# Shaping a minibinder against a fungal P-loop hydrolase

The target was a P-loop containing nucleoside triphosphate hydrolase protein from Glomeromycetes, or possibly one domain of it: MLRESAWSRTGTPIEIGDLSETESMEYLKKSKIDEESARQLYELVGGRIMELKSVVDKVLGGQPFNNIKQDIFIKVKKTLRTAKIFKNYEYHNVGKRILRASLNSRELVHEAFEEFFNKPDEANEVLGYNVFTYHLVKDTVTFQSCSVKYYVQDNTDVFLRCL

The starting design was a 73-residue minibinder: QIDYKKVIDGGRLYLIIKNASEKVKRKIFDSERSLFNNLGIIIEKDGNTATFYADELPNIYADFVFKRILEKL

Here is the predicted structure of the unmutated complex.
């Protein structure tokens, strides 16, 4: 009998993950979204299933892409503020350095992410704010979503002006 | 090899795993909370049968999710 039976619950749960680009575009096509709009939506939200569902519902409800993008950016901005990354907040300088590093690499090794902070507790706090996601199996950190990454890229003059 | 079928009943897509081994049942048990919290997947278990469905996902999304579940069981 394997030791990870009933009480080892340390097994990795099934992780659905994001849809691939191919899967996402197929879903968008089946939802009757034209290909140009589908590419814009995928670029904005990636393959995150619940985000794809949300933006499809908005498009089918008649919202133009720019309104959908602005609505998402408002939520991302609030998330960054809650994570204390904006000017005059505790993690402003650390946050800008991590955002820059995260734009320059697909993912950060968890130790490299932690090294931006003075204490492990601070790194854990920031990981709890939905700006970043920790990937247990790979032991890496990425942006929480394509929308966060997109917003940061679209606002590089705010985040990448660090000297 | 997973013994399964997909059915549509009342317009809703279901994934039915049949004759689940103890290993498969454990994976389902370990994943149930995460699947519910992240995707609203509901799992009804009876003996060696597990039935998956999603109240909040259109069938085309549920089908993609079910394909991924089958790949990882």
């Amino acid at each position: 009998m394997l030791r990870e039976s009933a009480w080892s619950r340390t097994g990795t749960p099934i992780e659905i993950g994001d849809l691939s680009e191919t899967e996402s575009m197929e879903y968008l096509k089946k939802s009757k979204i034209d290909e140009e709009s589908a590419r814009q939506l995928y670029e904005l939200v990636g393959g995150r299933i619940m985000e794809l569902k949300s933006v499809v519902d908005k498009v089918l409800g008649g919202q133009p892409f720019n309104n959908i993008k602005q609505d998402i950016f408002i939520k991302v901005k609030k998330t960054l503020r809650t994570a204390k990354i904006f000017k005059n907040y505790e993690y402003h300088n650390v946050g800008k350095r991590i955002l820059r590093a995260s734009l320059n690499s697909r993912e950060l090794v968890h130790e490299a992410f932690e090294e931006f902070f003075n204490k492990p507790d601070e790194a854990n706090e920031v990981l709890g704010y939905n700006v970043f996601t920790y990937h247990l199996v790979k032991d890496t950190v990425t942006f929480q979503s394509c929308s966060v990454k997109y917003y940061v890229q679209d606002n590089t003059d705010v985040f990448l002006r660090c000297l | 090899q997973i013994d399964y079928k997909k059915v549509i009943d009342g317009g809703r897509l279901y994934l039915i795993i049949k004759n689940a081994s103890e290993k498969v049942k454990r994976k389902i048990f370990d994943s149930e909370r995460s699947l519910f919290n992240n995707l609203g997947i509901i799992i009804e278990k009876d003996g060696n049968t597990a039935t998956f469905y999603a109240d909040e996902l259109p069938n085309i999304y549920a089908d993609f999710v079910f394909k991924r579940i089958l790949e990882k069981l």

The target's site combined a loop, running from Gly11 to Ser20, with a helical surface bearing Glu23, Glu26, Tyr27, Lys30, Ile49, Met50 and Lys53. The loop offered exposed backbone and the nonpolar side chains of Ile14, Ile16 and Leu19. The binder's first helix lay mainly along this loop, while its second spanned both regions.

All structures and changes in binding described here came from computation, not experiment. Each candidate was made from the running best and compared with it.

## The loop before the second helix

The first candidate, P58W, was predicted to boost binding. Binder Pro58 had rested against target Lys53, and tryptophan kept that partner, perhaps offering more surface to the lysine's hydrocarbon stem. Contacts also shifted elsewhere: binder Tyr61 traded target Tyr27 for Met50, and binder Phe64 and Val65 reached target Lys30 and Ile49, respectively. Binder Phe29 left target Arg9, and binder Leu39 left Ile49. This candidate became the running best.

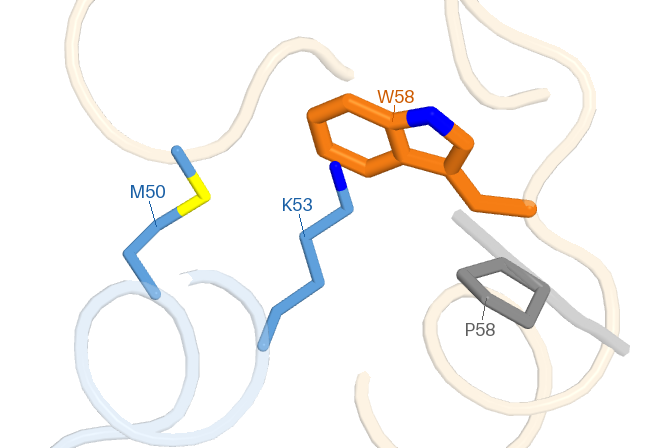
P58W beside target Met50 and Lys53, with the old side chain in gray, the new one in orange and target residues in blue. These views use one predicted model apiece and draw its polar contacts as dashes; a bond that most other predictions lack is treated as absent in the text.

## The second helix and its partners

F29D/W58P/F64L came out far behind in the prediction, with no reliable placement on the target. Binder Phe64 had lain against target Leu19, Glu26, Tyr27 and Lys30, a patch that leucine might cover less fully than a flat ring. However, the candidate also undid Trp58 and put a charge at binder position 29, which had no steady contact, so the blame could not be divided.

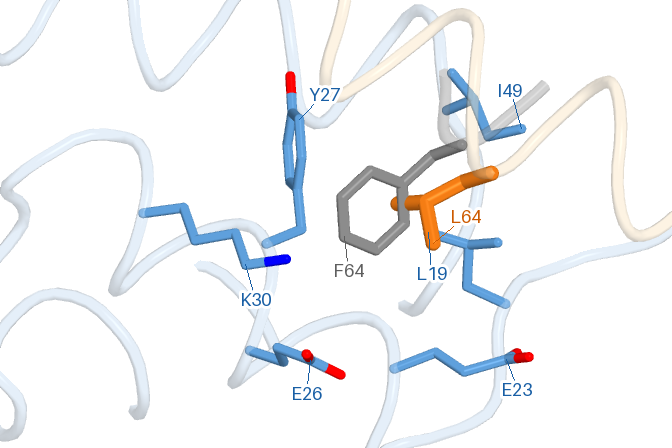
F64L among target Leu19, Glu26, Tyr27 and Lys30.

F64A/K67I was predicted to diminish binding sharply, and no dependable complex emerged. Binder Lys67 had only grazed target Glu23, whereas alanine removed the whole ring of the well-packed Phe64. Lost packing seemed the likelier cause, although neither replacement was tested alone.

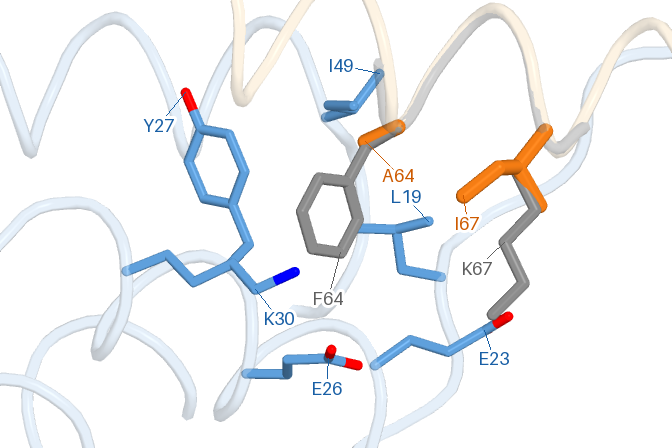
F64A/K67I laid onto the earlier design's pose, near target Leu19, Glu23, Glu26 and Tyr27.

With K25M/R68F, the design fell far behind in the prediction and its position became uncertain. Binder Lys25 had no steady partner, but Arg68 had lain against target Ile16 and Leu19, hydrogen-bonded to the Asp18 backbone and formed a salt bridge with Glu23. Phenylalanine could supply neither polar interaction, which plausibly contributed to the loss.

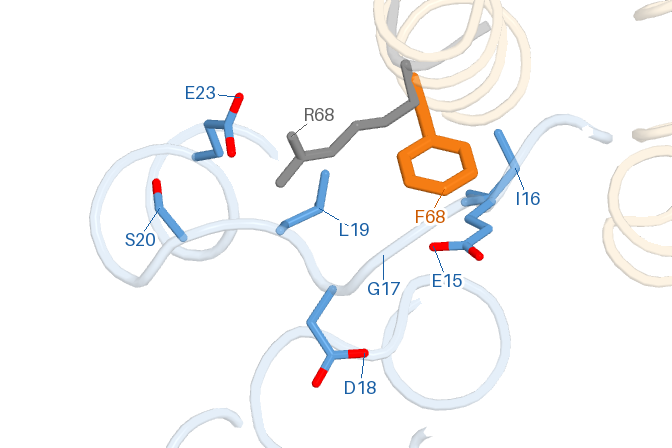
R68F superimposed on the earlier design's pose, beside target Ile16, Asp18, Leu19 and Glu23.

## The rim and the helical face

K27R left predicted binding about the same. Lysine and arginine at this position in the binder's first helix each merely brushed target Ile14, so both charge and contact were preserved. The running best kept Lys27.

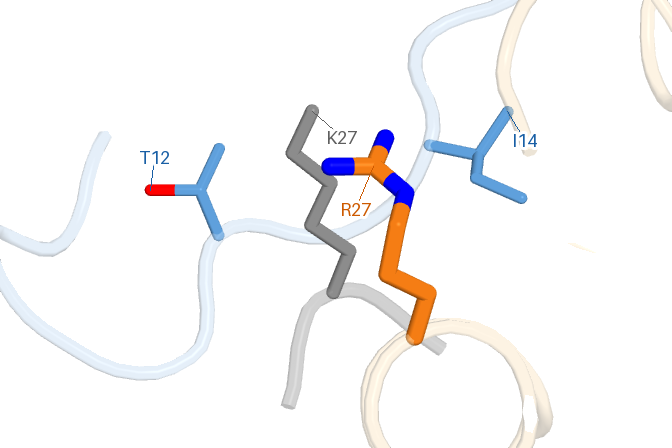
K27R next to target Thr12 and Ile14.

The candidate K45V/G47L/F64H came out far behind in the prediction and could not be placed with confidence. Binder Lys45, in a strand, and Gly47, in a loop, had made no steady target contact. Histidine retained a ring at position 64, but a smaller, more polar one that may have suited target Leu19 and Tyr27 poorly. Losing a loop glycine could also have strained the binder's fold.

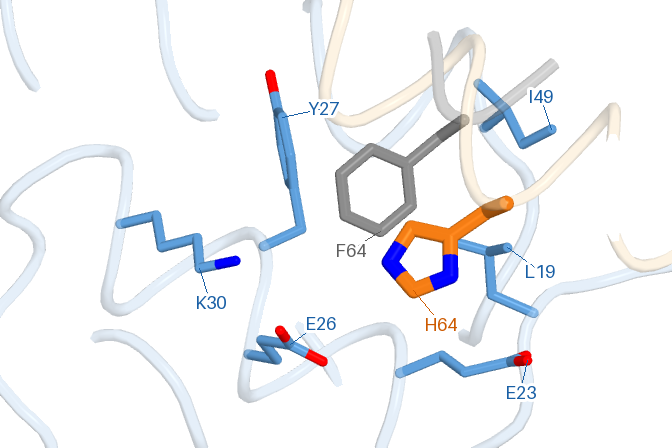
F64H facing target Leu19, Glu26, Tyr27 and Lys30.

K25V/N48W was predicted to diminish binding greatly, leaving no trustworthy bound arrangement. Neither binder Lys25 nor Asn48 had touched the target consistently, so the contacts did not explain the result. An effect on the fold was possible, since valine is a poor helix former.

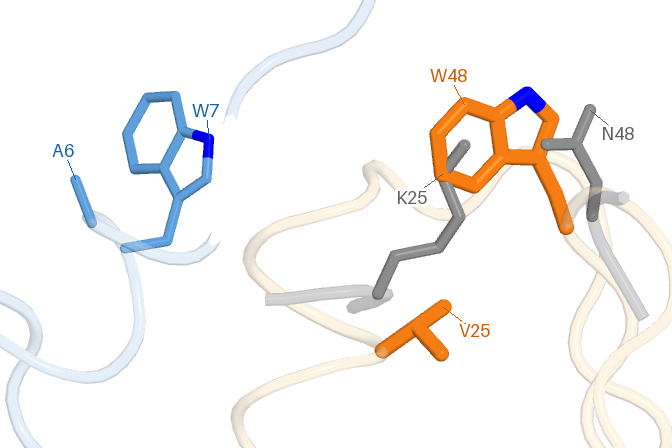
K25V/N48W with target Ala6 and Trp7.

On its own, L39H put the design far behind in the prediction. Leu39, in the binder's first helix, had nestled against target Ile16, whereas the histidine variant found no convincing fit. This suggested that a polar ring was costly to bury against that nonpolar side chain.

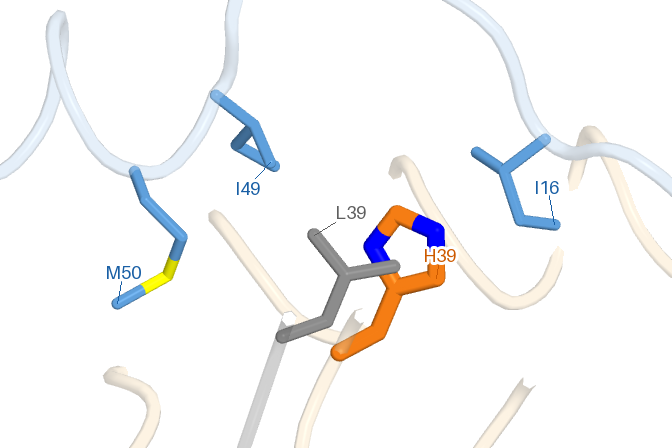
L39H near target Ile16, Ile49 and Met50.

D46V came out roughly level in the prediction. Neither aspartate nor valine at this binder strand position engaged the target steadily, consistent with the lack of effect. The replacement was not carried forward.

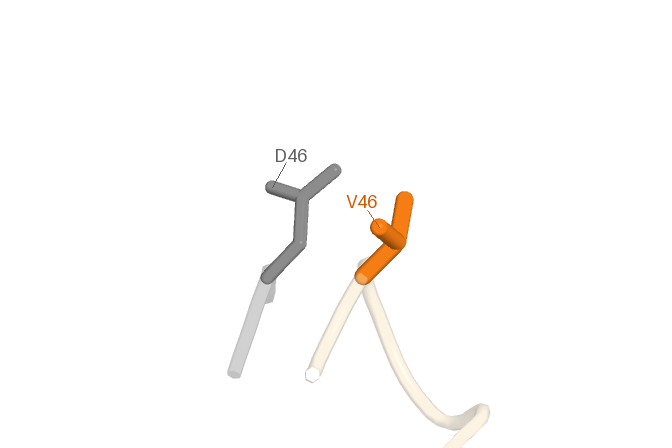
D46V, with no target residue close enough to be drawn.

## The two helices along the target's loop

F29N/D30L/F64K was predicted to diminish binding severely, and its placement was unresolved. Binder Phe29 had lacked a steady partner, and Asp30 had only skimmed target Arg9, Gly11 and Pro13. Lysine at binder position 64 put a flexible, charged chain where a ring had met target Leu19 and Tyr27, a probable mismatch that this combination could not isolate.

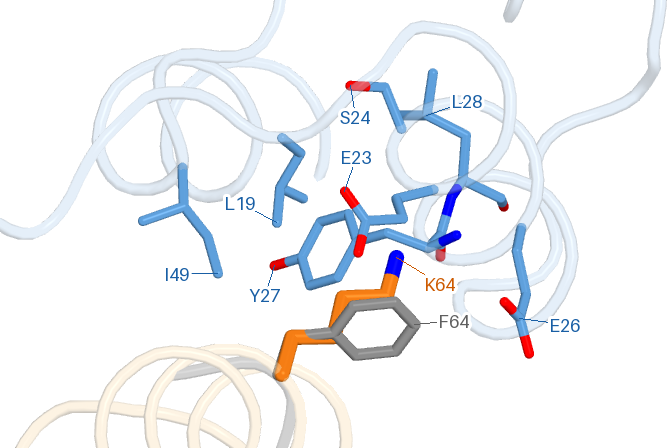
F64K laid onto the earlier design's pose, among target Leu19, Glu23, Glu26 and Tyr27.

S31L/I60E/F64L also landed far behind in the prediction, without a credible complex. Binder Ser31 had hydrogen-bonded to the backbone of target Ile14, which a leucine side chain cannot do. Binder Ile60 had leaned on target Tyr27 and Lys30, and glutamate replaced that nonpolar surface with a charge. These changes, the loss of the Phe64 ring, or all of them together could have been responsible.

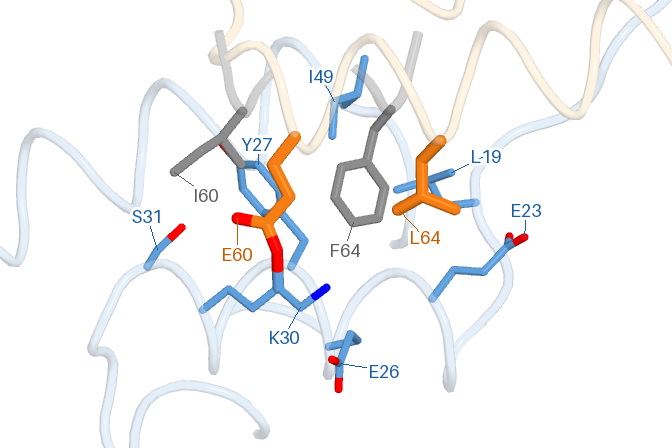
I60E/F64L beside target Leu19, Glu26, Tyr27 and Lys30.

D30Q/S34M came out ahead in the prediction. Where binder Asp30 had made only glancing contacts, Gln30 settled against target Gly11. Binder Met34 reached target Pro13 and Ile14, which the short serine had not steadily touched. Longer, uncharged side chains appeared to cover the loop better, though neither could be credited alone. Both joined Trp58 in the running best.

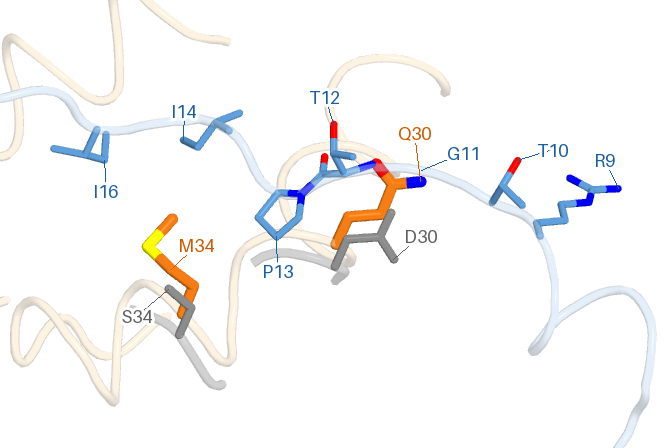
D30Q/S34M along target Thr10, Gly11, Pro13 and Ile14.

## The surface around target Tyr27 and Lys53

E56R/F64V/V65A was predicted to diminish binding steeply and yielded no reliable arrangement. Binder Glu56 had formed a salt bridge with target Lys53, though it also sat near the like charge of target Asp57, so arginine could have exchanged one repulsion for another. The other replacements shrank binder Phe64 and Val65, the latter a partner of target Ile49, and probably thinned the nonpolar packing.

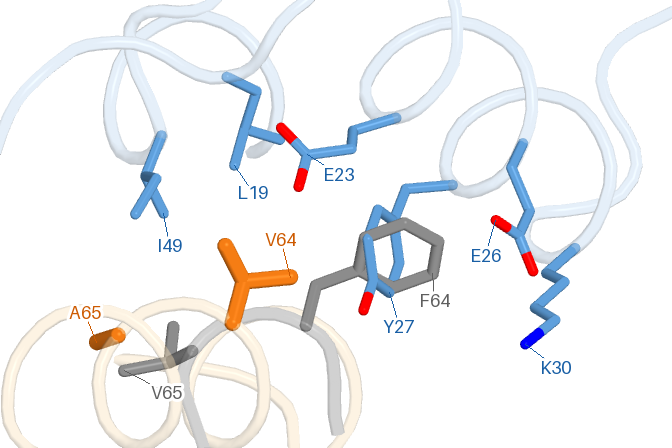
F64V/V65A near target Leu19, Tyr27 and Ile49.

F64V alone came out far behind in the prediction. Valine still touched target Leu19 and Tyr27 but no longer reached Glu26 or Lys30. The binder's first helix picked up contacts with target Trp7 and Ser8, while binder Met34 lost target Pro13. This candidate isolated position 64, and suggested that a short, branched side chain could not fill the ring's place even though it was nonpolar.

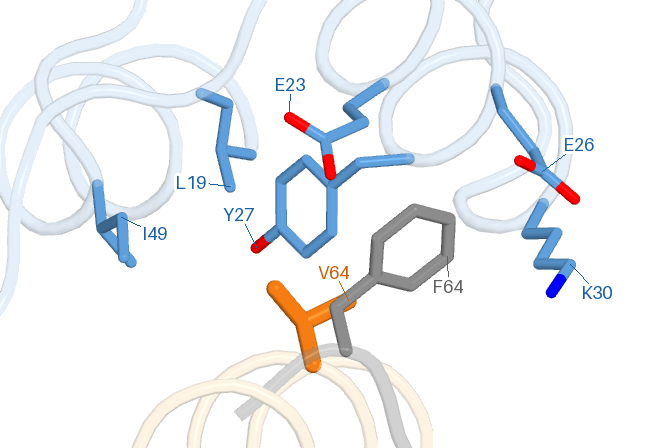
F64V opposite target Leu19, Glu26, Tyr27 and Lys30.

For L39R/Y61P, binding was predicted to diminish greatly, with no well-defined complex. Arginine brought a charge to where binder Leu39 had met target Ile16. Proline removed the ring of binder Tyr61, which had contacted target Ile49, Met50 and Lys53, and may also have distorted the second helix. Either replacement might have sufficed.

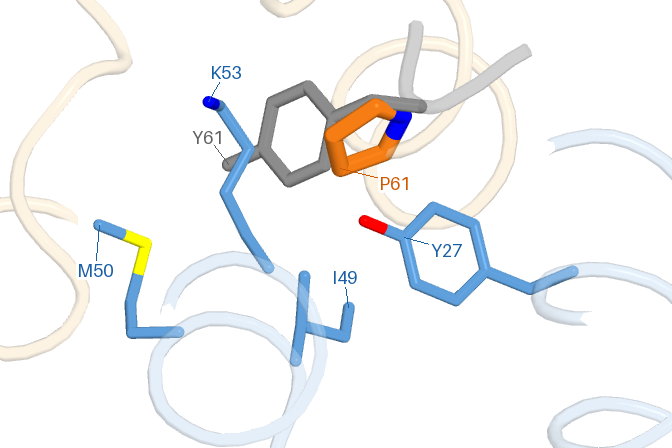
Y61P with target Tyr27, Ile49, Met50 and Lys53.

W58P/Y61L/K72R was predicted to boost binding. Binder Pro58 and Leu61 both lay against target Tyr27 and Lys53, giving up the tryptophan's contacts with target Val56 and Asp57 and the tyrosine's with Ile49 and Met50. Binder Lys72 had rested on target Ile14 and Glu15; arginine kept Ile14 and hydrogen-bonded to the backbone of Glu15 and Ile16.

Elsewhere, binder Lys27 gained a hydrogen bond to the target Thr12 backbone, and binder Gln30 and Leu35 met target Thr10 and Ile16, respectively. Binder Glu56 lost both its salt bridge and its like-charge neighbor, and binder Phe64 lost target Tyr27. A closer fit along the loop may have outweighed the losses, but no single replacement could take the credit. All three were kept.

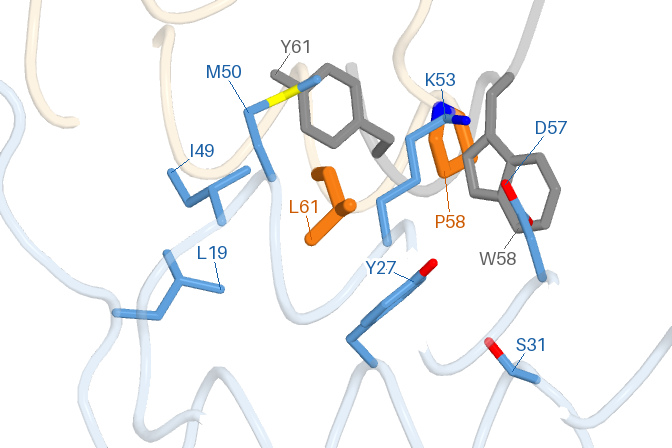
W58P/Y61L beside target Tyr27, Ile49, Met50 and Lys53.

## The whole interface

That candidate was the overall best, with this sequence: QIDYKKVIDGGRLYLIIKNASEKVKRKIFQSERMLFNNLGIIIEKDGNTATFYADELPNILADFVFKRILERL

It differed from the start by D30Q/S34M/Y61L/K72R, position 58 having returned to proline. It came out far ahead of the start in the prediction, with a confidently modelled interface.

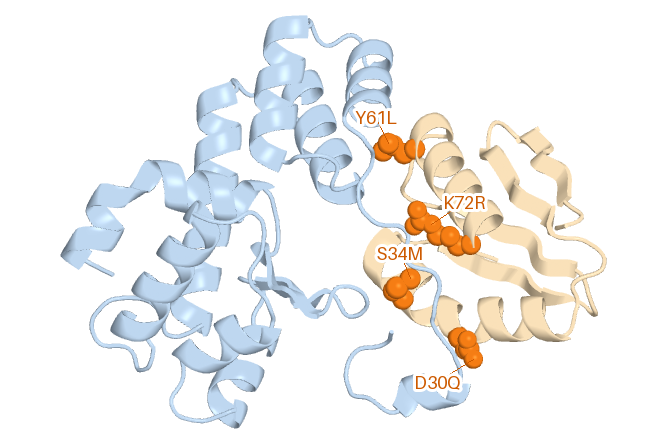
The final complex, with the target in pale blue, the binder in pale orange and side chains that differ from the start as orange spheres.

The predictions favored a nonpolar center on the binder, with phenylalanine at position 64 over target Leu19 and leucine at position 39 against target Ile16. Single replacements supported both choices. Around them, binder Leu35, Ile60, Leu61, Val65 and Leu73 supplied further nonpolar packing. Tryptophan at binder position 58 helped in one setting, but the best design did without it.

The favored design also hydrogen-bonded to the target's backbone in and beside the loop, through binder Lys27, Gln30, Ser31, Arg68 and Arg72, with Arg68 also pairing with target Glu23. Support for these polar residues came mostly from contacts and combined replacements, and was therefore less direct. The changes to avoid, according to the predictions, were shrinking Phe64 or making position 39 polar, and probably also putting polarity at position 64 or removing the hydrogen-bonding groups of Ser31 and Arg68. Even binder positions without target contacts were not always free to change.